Nanobody substitutions against a Vibrio vulnificus phosphatase

A glutamate on one helix of this Vibrio vulnificus phosphatase holds two side chains of the starting nanobody at once, a tyrosine by a hydrogen bond and an arginine by a salt bridge. The site around it spans helices, strands and several loops. All structures and outcomes described here come from computation, and none has been measured in the lab.

Target sequence: MNILFVCSRNKLRSPTGEAVFANSSDMEVRSAGISNDAQVPVSVEDVEWADVIFVMEQSQKSKLIKKFRGQINRQRIICLGIPDIYKYMDPELVEIFKRKVPQYL

Starting nanobody: QVQLQESGGGLVQPGGSLRLSCAASGFTSSIGYMRWYRQAPGEEREFVAFIFVDGPITNYADSVKGRFTISRDNGKNTLYLQMNSLKPEDTAVYFCVARIKYGGTSWGQGTQVTVSS

The predicted pose of the binder on its target:
Amino acid sequence: MNILFVCSRNKLRSPTGEAVFANSSDMEVRSAGISNDAQVPVSVEDVEWADVIFVMEQSQKSKLIKKFRGQINRQRIICLGIPDIYKYMDPELVEIFKRKVPQYL
Amino acid sequence: QVQLQESGGGLVQPGGSLRLSCAASGFTSSIGYMRWYRQAPGEEREFVAFIFVDGPITNYADSVKGRFTISRDNGKNTLYLQMNSLKPEDTAVYFCVARIKYGGTSWGQGTQVTVSS
Repeated sequence: MNILFVCSRNKLRSPTGEAVFANSSDMEVRSAGISNDAQVPVSVEDVEWADVIFVMEQSQKSKLIKKFRGQINRQRIICLGIPDIYKYMDPELVEIFKRKVPQYL
Repeated sequence: QVQLQESGGGLVQPGGSLRLSCAASGFTSSIGYMRWYRQAPGEEREFVAFIFVDGPITNYADSVKGRFTISRDNGKNTLYLQMNSLKPEDTAVYFCVARIKYGGTSWGQGTQVTVSS
């Protein structure tokens, strides 16, 4: 199962989600950002590769669908509702990912 | 394209140290972040360590925290993994992996690390 975590700039939330699930034996995991100035911007290749795309906020889901409309068909796009208030690997953020992500797999 | 070549593996006694290197070539400015993975025979790949190339953010698997250190040179062409206090459980092929902006990932061929008395 191919999982893509998406936030705005790919510095805090989405890299944390990737890190939390990096050791999962049945998953391949990437992270990216929907903003053009992101550390790793979401690409067409990422969208076509993914089976499940987790976004942090509903606005990111809307931007992703608008930008990649021609490449979205089979992918599940899920908003986790995680606000932009956490540092990378914040213990509270880690626990949110551990609680929420398995509910959709 | 980005090409990765690992080196620095070998045989070491428990409690010993090794430093792995990963030389990157090609369009290295396209690298967003890098990782080390490892794979023992008959096992699935295991995440070891993560680094962004443009920032100080690093992360480690719990099994290696405090023993392993990921780093990169100032030129951003070489990734390192300093491995201290090695255990037999660290025996694996170690892979360098680069996340490519506007692409997927690039994998090295791996370097063998064997920890045995």

Residues are numbered sequentially along each chain, without an antibody numbering scheme. The glutamate is target E18, and its partners are Y33 and R35 in the binder's CDR1. CDR2 lies against target K11, P15, Q39, Y88 and M89, while CDR3 reaches target R30, V40, P41 and D46. The framework meets the target between A22 and E28. Each mutant carries one substitution and is compared with the reference, the best design up to that point, which is initially the starting nanobody.

The first mutant is I57→T in CDR2, where the isoleucine rests against Y88 in a target loop. The modelled interface improves greatly, and this mutant becomes the reference. Threonine rests against the same tyrosine, so the contacts do not explain the gain. A smaller, more polar side chain that keeps the β-branch may simply suit this spot better.

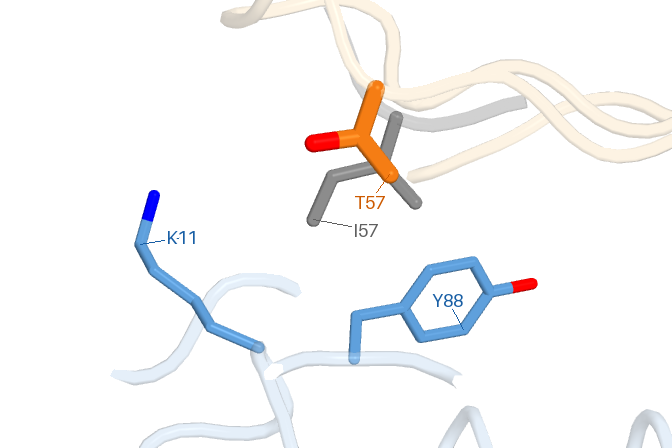
I57→T beside target K11 and Y88, with the old side chain in gray, the new one in orange and target residues in blue. Dashes in these pictures mark polar contacts in a single prediction; the text follows the consensus of the predictions, so the two can differ.

R99→L changes a CDR3 arginine that forms a salt bridge with target D46, hydrogen-bonds to the backbone of S31 and lies along V40 and the like-charged R30. The modelled interaction gets much weaker, and the mutant cannot be placed reliably on the target. Leucine can supply neither polar bond, which probably matters more than relieving the repulsion from R30.

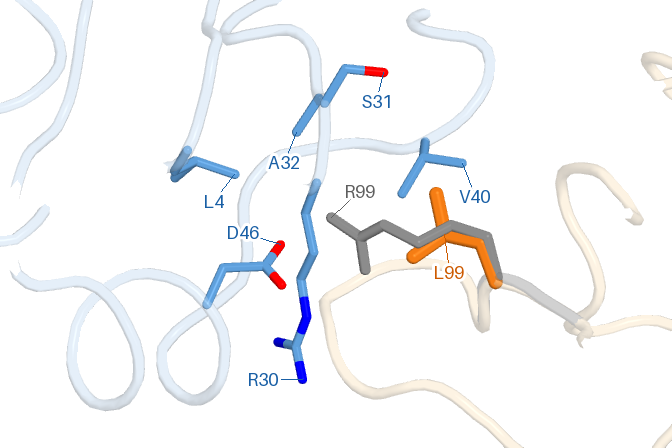
R99→L laid onto the reference pose, near target R30, S31, V40 and D46.

In CDR2, F52→Y adds a hydroxyl to a ring nestled among target K11, P15 and Q39. This mutant is expected to be a far weaker binder. The tyrosine gains a hydrogen bond to the K11 backbone and still meets K11 and Q39, but it loses P15. Accommodating the extra atom likely pulls the ring off the proline's nonpolar surface.

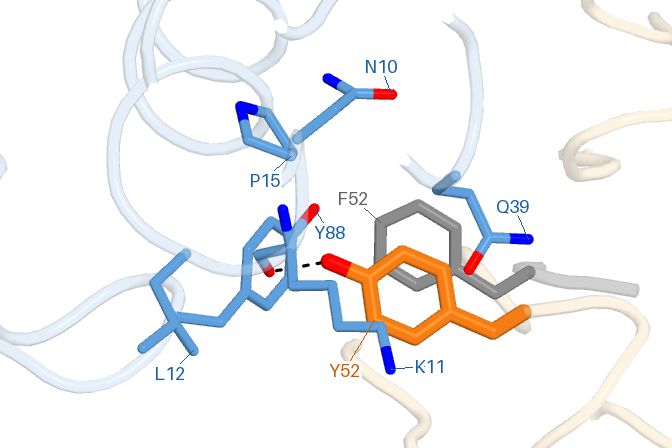
F52→Y among target K11, P15 and Q39.

Y102→F removes the hydroxyl from a CDR3 ring that leans on target P41. The modelled interface is essentially unchanged, and tyrosine stays. Phenylalanine leans on P41 too, suggesting that the hydroxyl contributes little here.

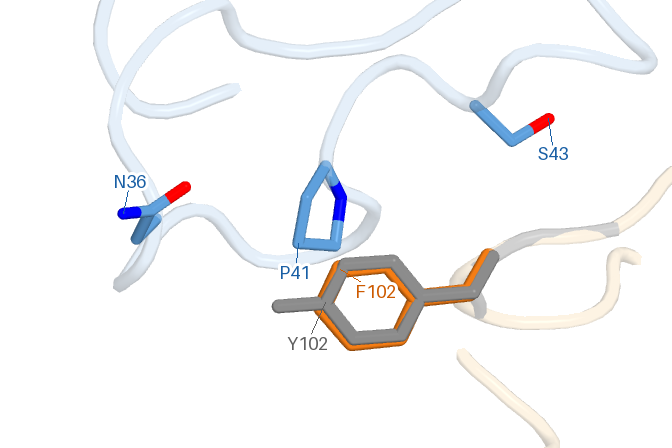
Y102→F near target N36, P41 and S43.

D54→P replaces a CDR2 aspartate that only grazes target Q39. The modelled interaction holds level, so the reference is kept. Proline is just as peripheral, and although the binder's V53 gains a backbone hydrogen bond to Q39, this brings no evident benefit.

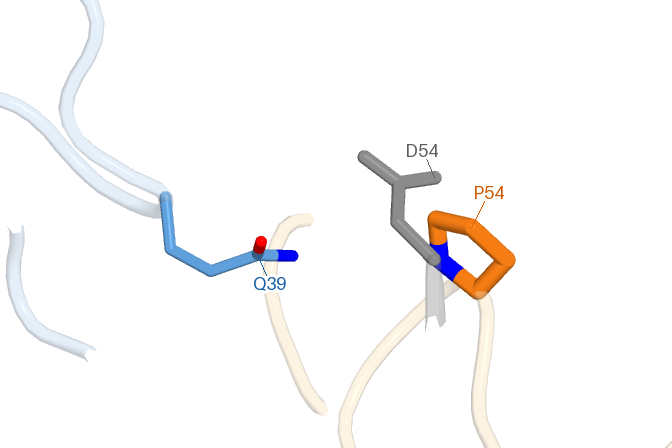
D54→P beside target Q39.

Next door, G55→L puts a side chain on a CDR2 glycine that has no lasting contact with the target. The modelled interaction gets stronger, and L55 joins T57 in the reference. Leucine settles against target K11 and Q39, while the binder's G32 loses a backbone hydrogen bond to Q39. Lysine and glutamine have hydrocarbon stems beneath their polar tips, and covering these plausibly outweighs the lost bond.

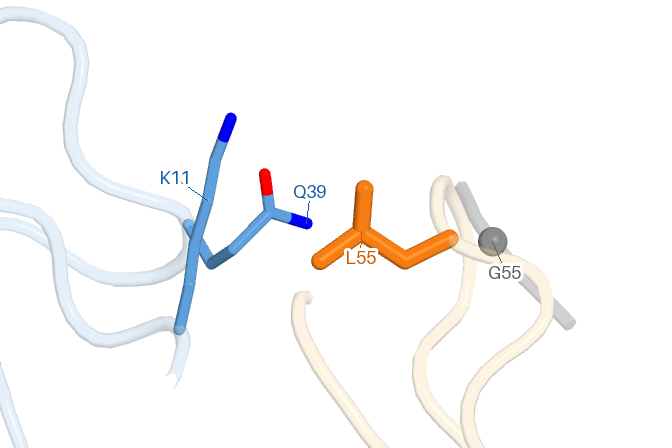
G55→L beside target K11 and Q39.

F52→W enlarges the CDR2 ring that sits among target K11, P15 and Q39. The modelled interface deteriorates sharply. Tryptophan keeps K11 and Q39 but, like tyrosine, loses P15. Elsewhere in the binder, L55 loses both its contacts and Y33 its bond to the target S31 backbone, while framework E44 and R45 pick up target N23. The pocket appears sized for phenylalanine, with a larger ring shifting its surroundings.

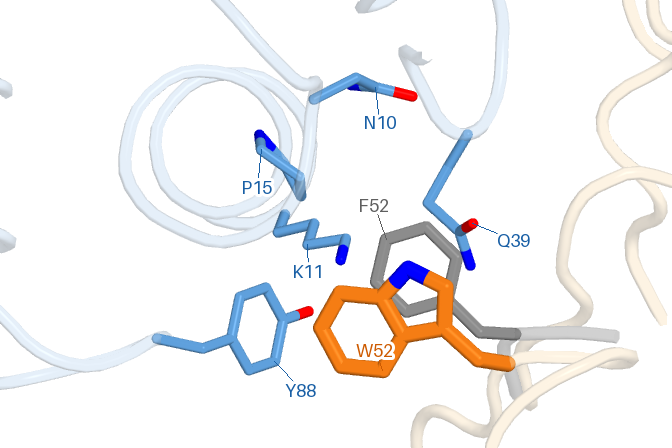
F52→W among target K11, P15 and Q39.

G104→A adds a methyl group to a CDR3 glycine whose backbone hydrogen-bonds to target E45, a helix residue. A weaker binder is expected. Alanine loses that bond and only brushes E45, which suggests that the loop needs the small size or backbone freedom of glycine to sit well.

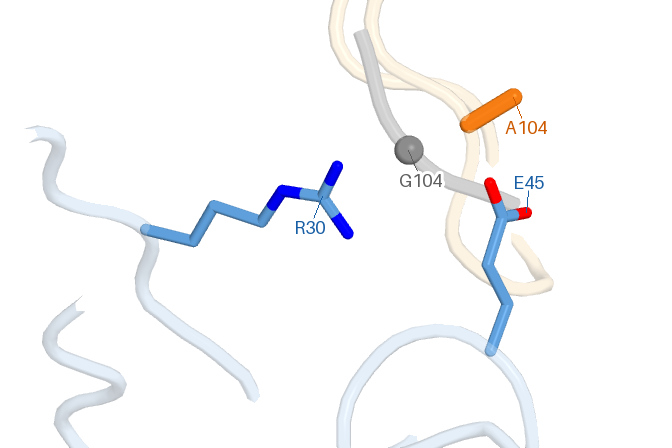
G104→A near target R30 and E45.

G104→E places an acid at the same position, again in place of the glycine bonded to target E45. The modelled interaction gets far weaker. The bond disappears, and the glutamate makes only glancing contact with target R30, forming no salt bridge. Crowding is again a likely cause, perhaps compounded by the negative charge of target E45 and D46.

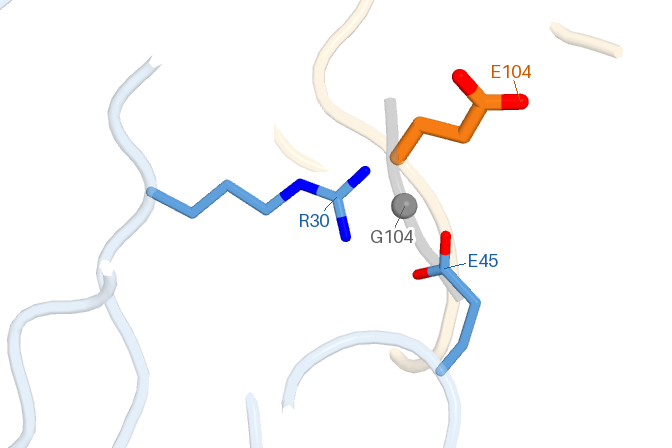
G104→E near target R30 and E45.

One residue further along CDR3, T105→E replaces a threonine that scarcely reaches R30 on a target strand. The result is expected to be a stronger binder, and it becomes the reference. The glutamate lies against R30 and forms a salt bridge with it, the likely source of the gain, and it may also offset the repulsion between R30 and the binder's R99. Binder R35 gains a hydrogen bond to the target V29 backbone and binder Y102 gains one to target N36, although framework E44 now sits near the like-charged target D26.

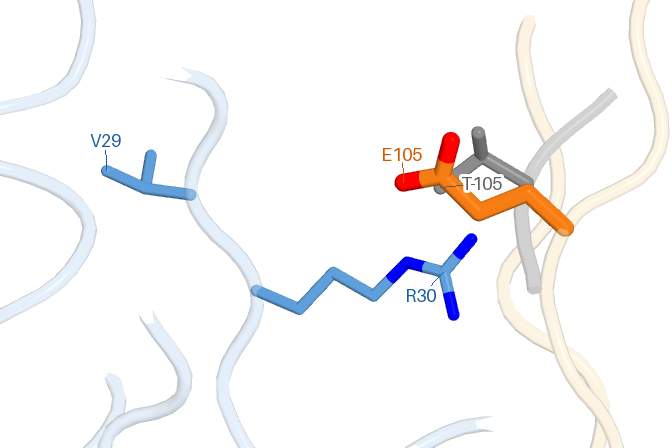
T105→E beside target V29 and R30.

N59→D puts a charge on a CDR2 asparagine that rests on target Y88. The modelled interface deteriorates. Aspartate keeps that contact and even hydrogen-bonds to Y88, while binder E44 gains contact with target S25 and binder Y102 loses its bond to target N36. Partly burying a carboxylate without a positive partner may cost more than the new hydrogen bond returns.

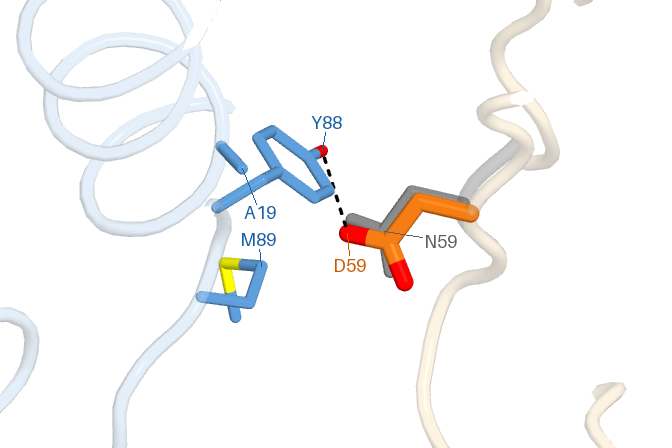
N59→D near target A19, Y88 and M89.

R35→E reverses the charge of the CDR1 arginine that pairs with target E18 and bonds to the V29 backbone. The modelled interaction becomes much weaker. The nanobody adopts a different pose, in which the glutamate forms a salt bridge with target K98. An acid facing E18 would be repelled, which probably drives the binder out of its original position.

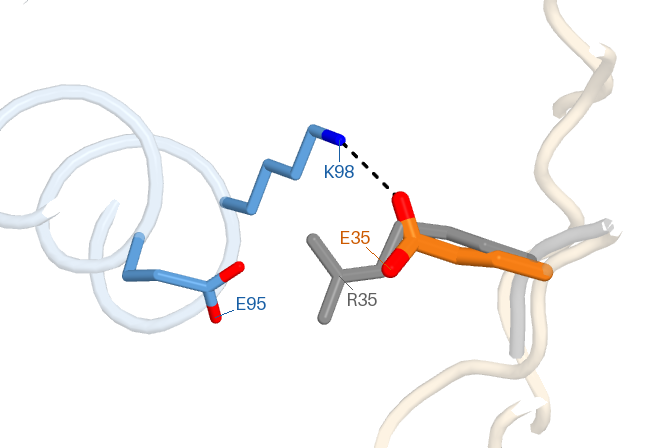
R35→E near target E95 and K98, with the old binder laid onto the new pose.

I100→L swaps isomers at a CDR3 position that is only just in reach of target V40. The mutant is expected to bind about as well as the reference, which stays. Leucine is equally marginal to the interface. Binder Y102 and G103 lose their hydrogen bonds to target N36 and S43, so neither bond seems critical.

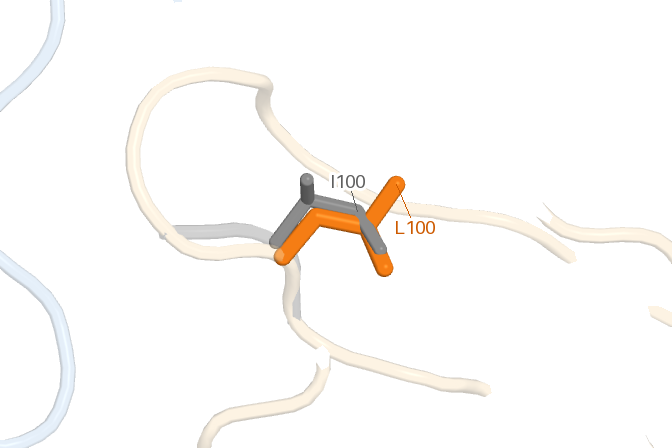
I100→L, with no target residue close enough to be drawn.

G103→K gives a long, positive side chain to a CDR3 glycine whose backbone bonds to target S43. The modelled interaction gets weaker. The backbone bond survives, but lysine gains no salt bridge, even with target E45 nearby, and binder Y102 loses its bond to target N36. The contacts explain little, though the loop may prefer the flexibility of glycine.

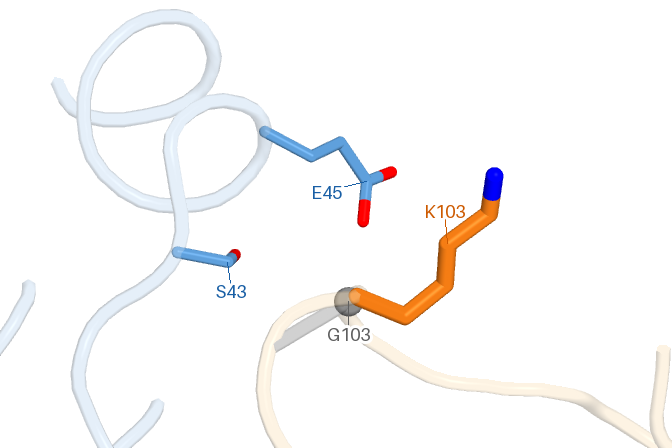
G103→K near target S43 and E45.

R99→N tries a short, neutral, polar residue in place of the CDR3 arginine that spans target R30, S31, V40 and D46. The modelled interface deteriorates severely, with no dependable pose. Asparagine can donate hydrogen bonds, but it presumably lacks the reach and charge needed to engage D46.

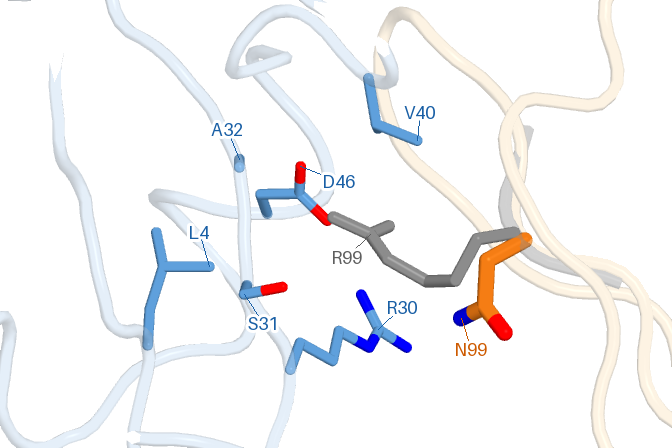
R99→N laid onto the reference pose, near target R30, S31, V40 and D46.

R99→W substitutes a large aromatic ring for the same arginine, the partner of target D46 and the S31 backbone. The mutant is expected to be a much weaker binder, and again no trustworthy pose emerges. Since nonpolar, polar and aromatic replacements fare alike, the position seems to need arginine's combination of length, positive charge and hydrogen-bond donors.

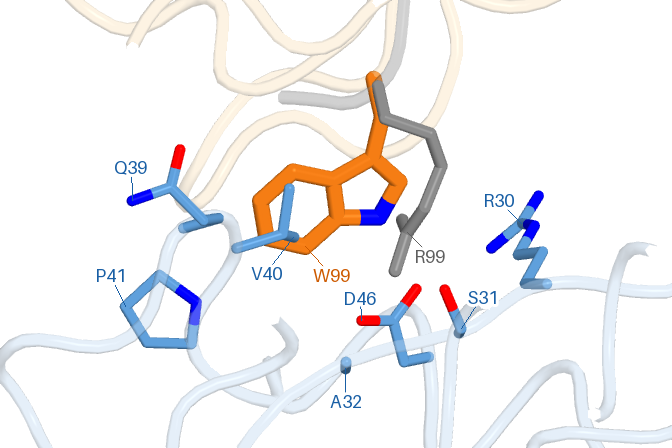
R99→W laid onto the reference pose, near target R30, V40, P41 and D46.

G104→H returns to the CDR3 glycine, which in the current reference skims target R30, S43, E45 and D46. The modelled interaction weakens greatly. Histidine lies against E45 and makes a backbone hydrogen bond to it, while binder Y102 loses its bond to target N36. The E45 bond therefore cannot be the whole story at this position. Poor tolerance of any side chain better fits all three replacements.

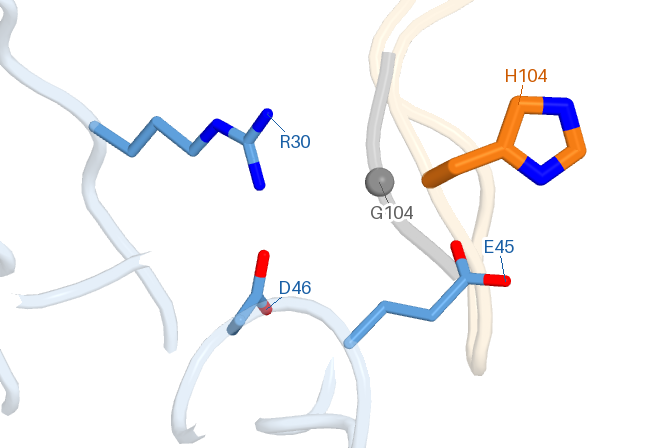
G104→H near target R30, E45 and D46.

Y102→H shrinks the CDR3 ring that now both leans on target P41 and hydrogen-bonds to N36. The modelled interface neither improves nor deteriorates appreciably, and the reference stands. Histidine gives up these contacts and only brushes target S43, while binder E44 gains contact with target S25. As with phenylalanine, the position appears tolerant.

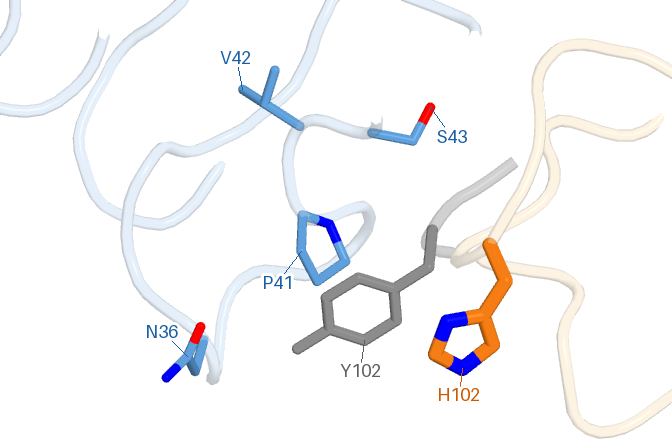
Y102→H near target N36, P41 and S43.

The best design overall carries I57→T, G55→L and T105→E. It has a confidently predicted interface and is expected to be a far stronger binder than the starting nanobody.

Final nanobody: QVQLQESGGGLVQPGGSLRLSCAASGFTSSIGYMRWYRQAPGEEREFVAFIFVDLPTTNYADSVKGRFTISRDNGKNTLYLQMNSLKPEDTAVYFCVARIKYGGESWGQGTQVTVSS

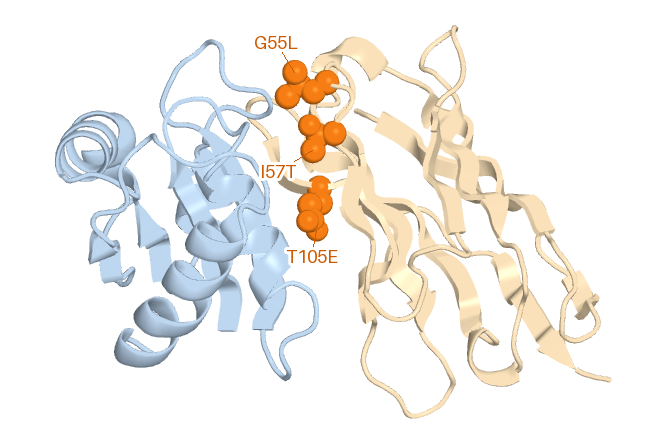
The final complex, with the target in pale blue, the binder in pale orange and the side chains that differ from the start as orange spheres.

The predictions favor a binder that answers each of three target charges: arginine at binder position 35 for E18, arginine at 99 for D46 and the S31 backbone, and glutamate at 105 for R30. In CDR2 they favor phenylalanine at 52 against target P15, leucine at 55 over target K11 and Q39, and threonine at 57 and neutral asparagine at 59 beside target Y88. Glycine is preferred at 104 and, less strongly, at 103. Binder Y33 and F47 also sit in the modelled interface but are untested, while positions 54, 100 and 102 tolerate the changes tried without gaining from them.

The predictions argue against replacing either arginine, enlarging the ring at 52, placing an acid at 59 or adding side chains to those two CDR3 glycines. A new hydrogen bond is no guarantee of progress on this target, since the tyrosine at 52 and the aspartate at 59 each gain one and still weaken the modelled interaction.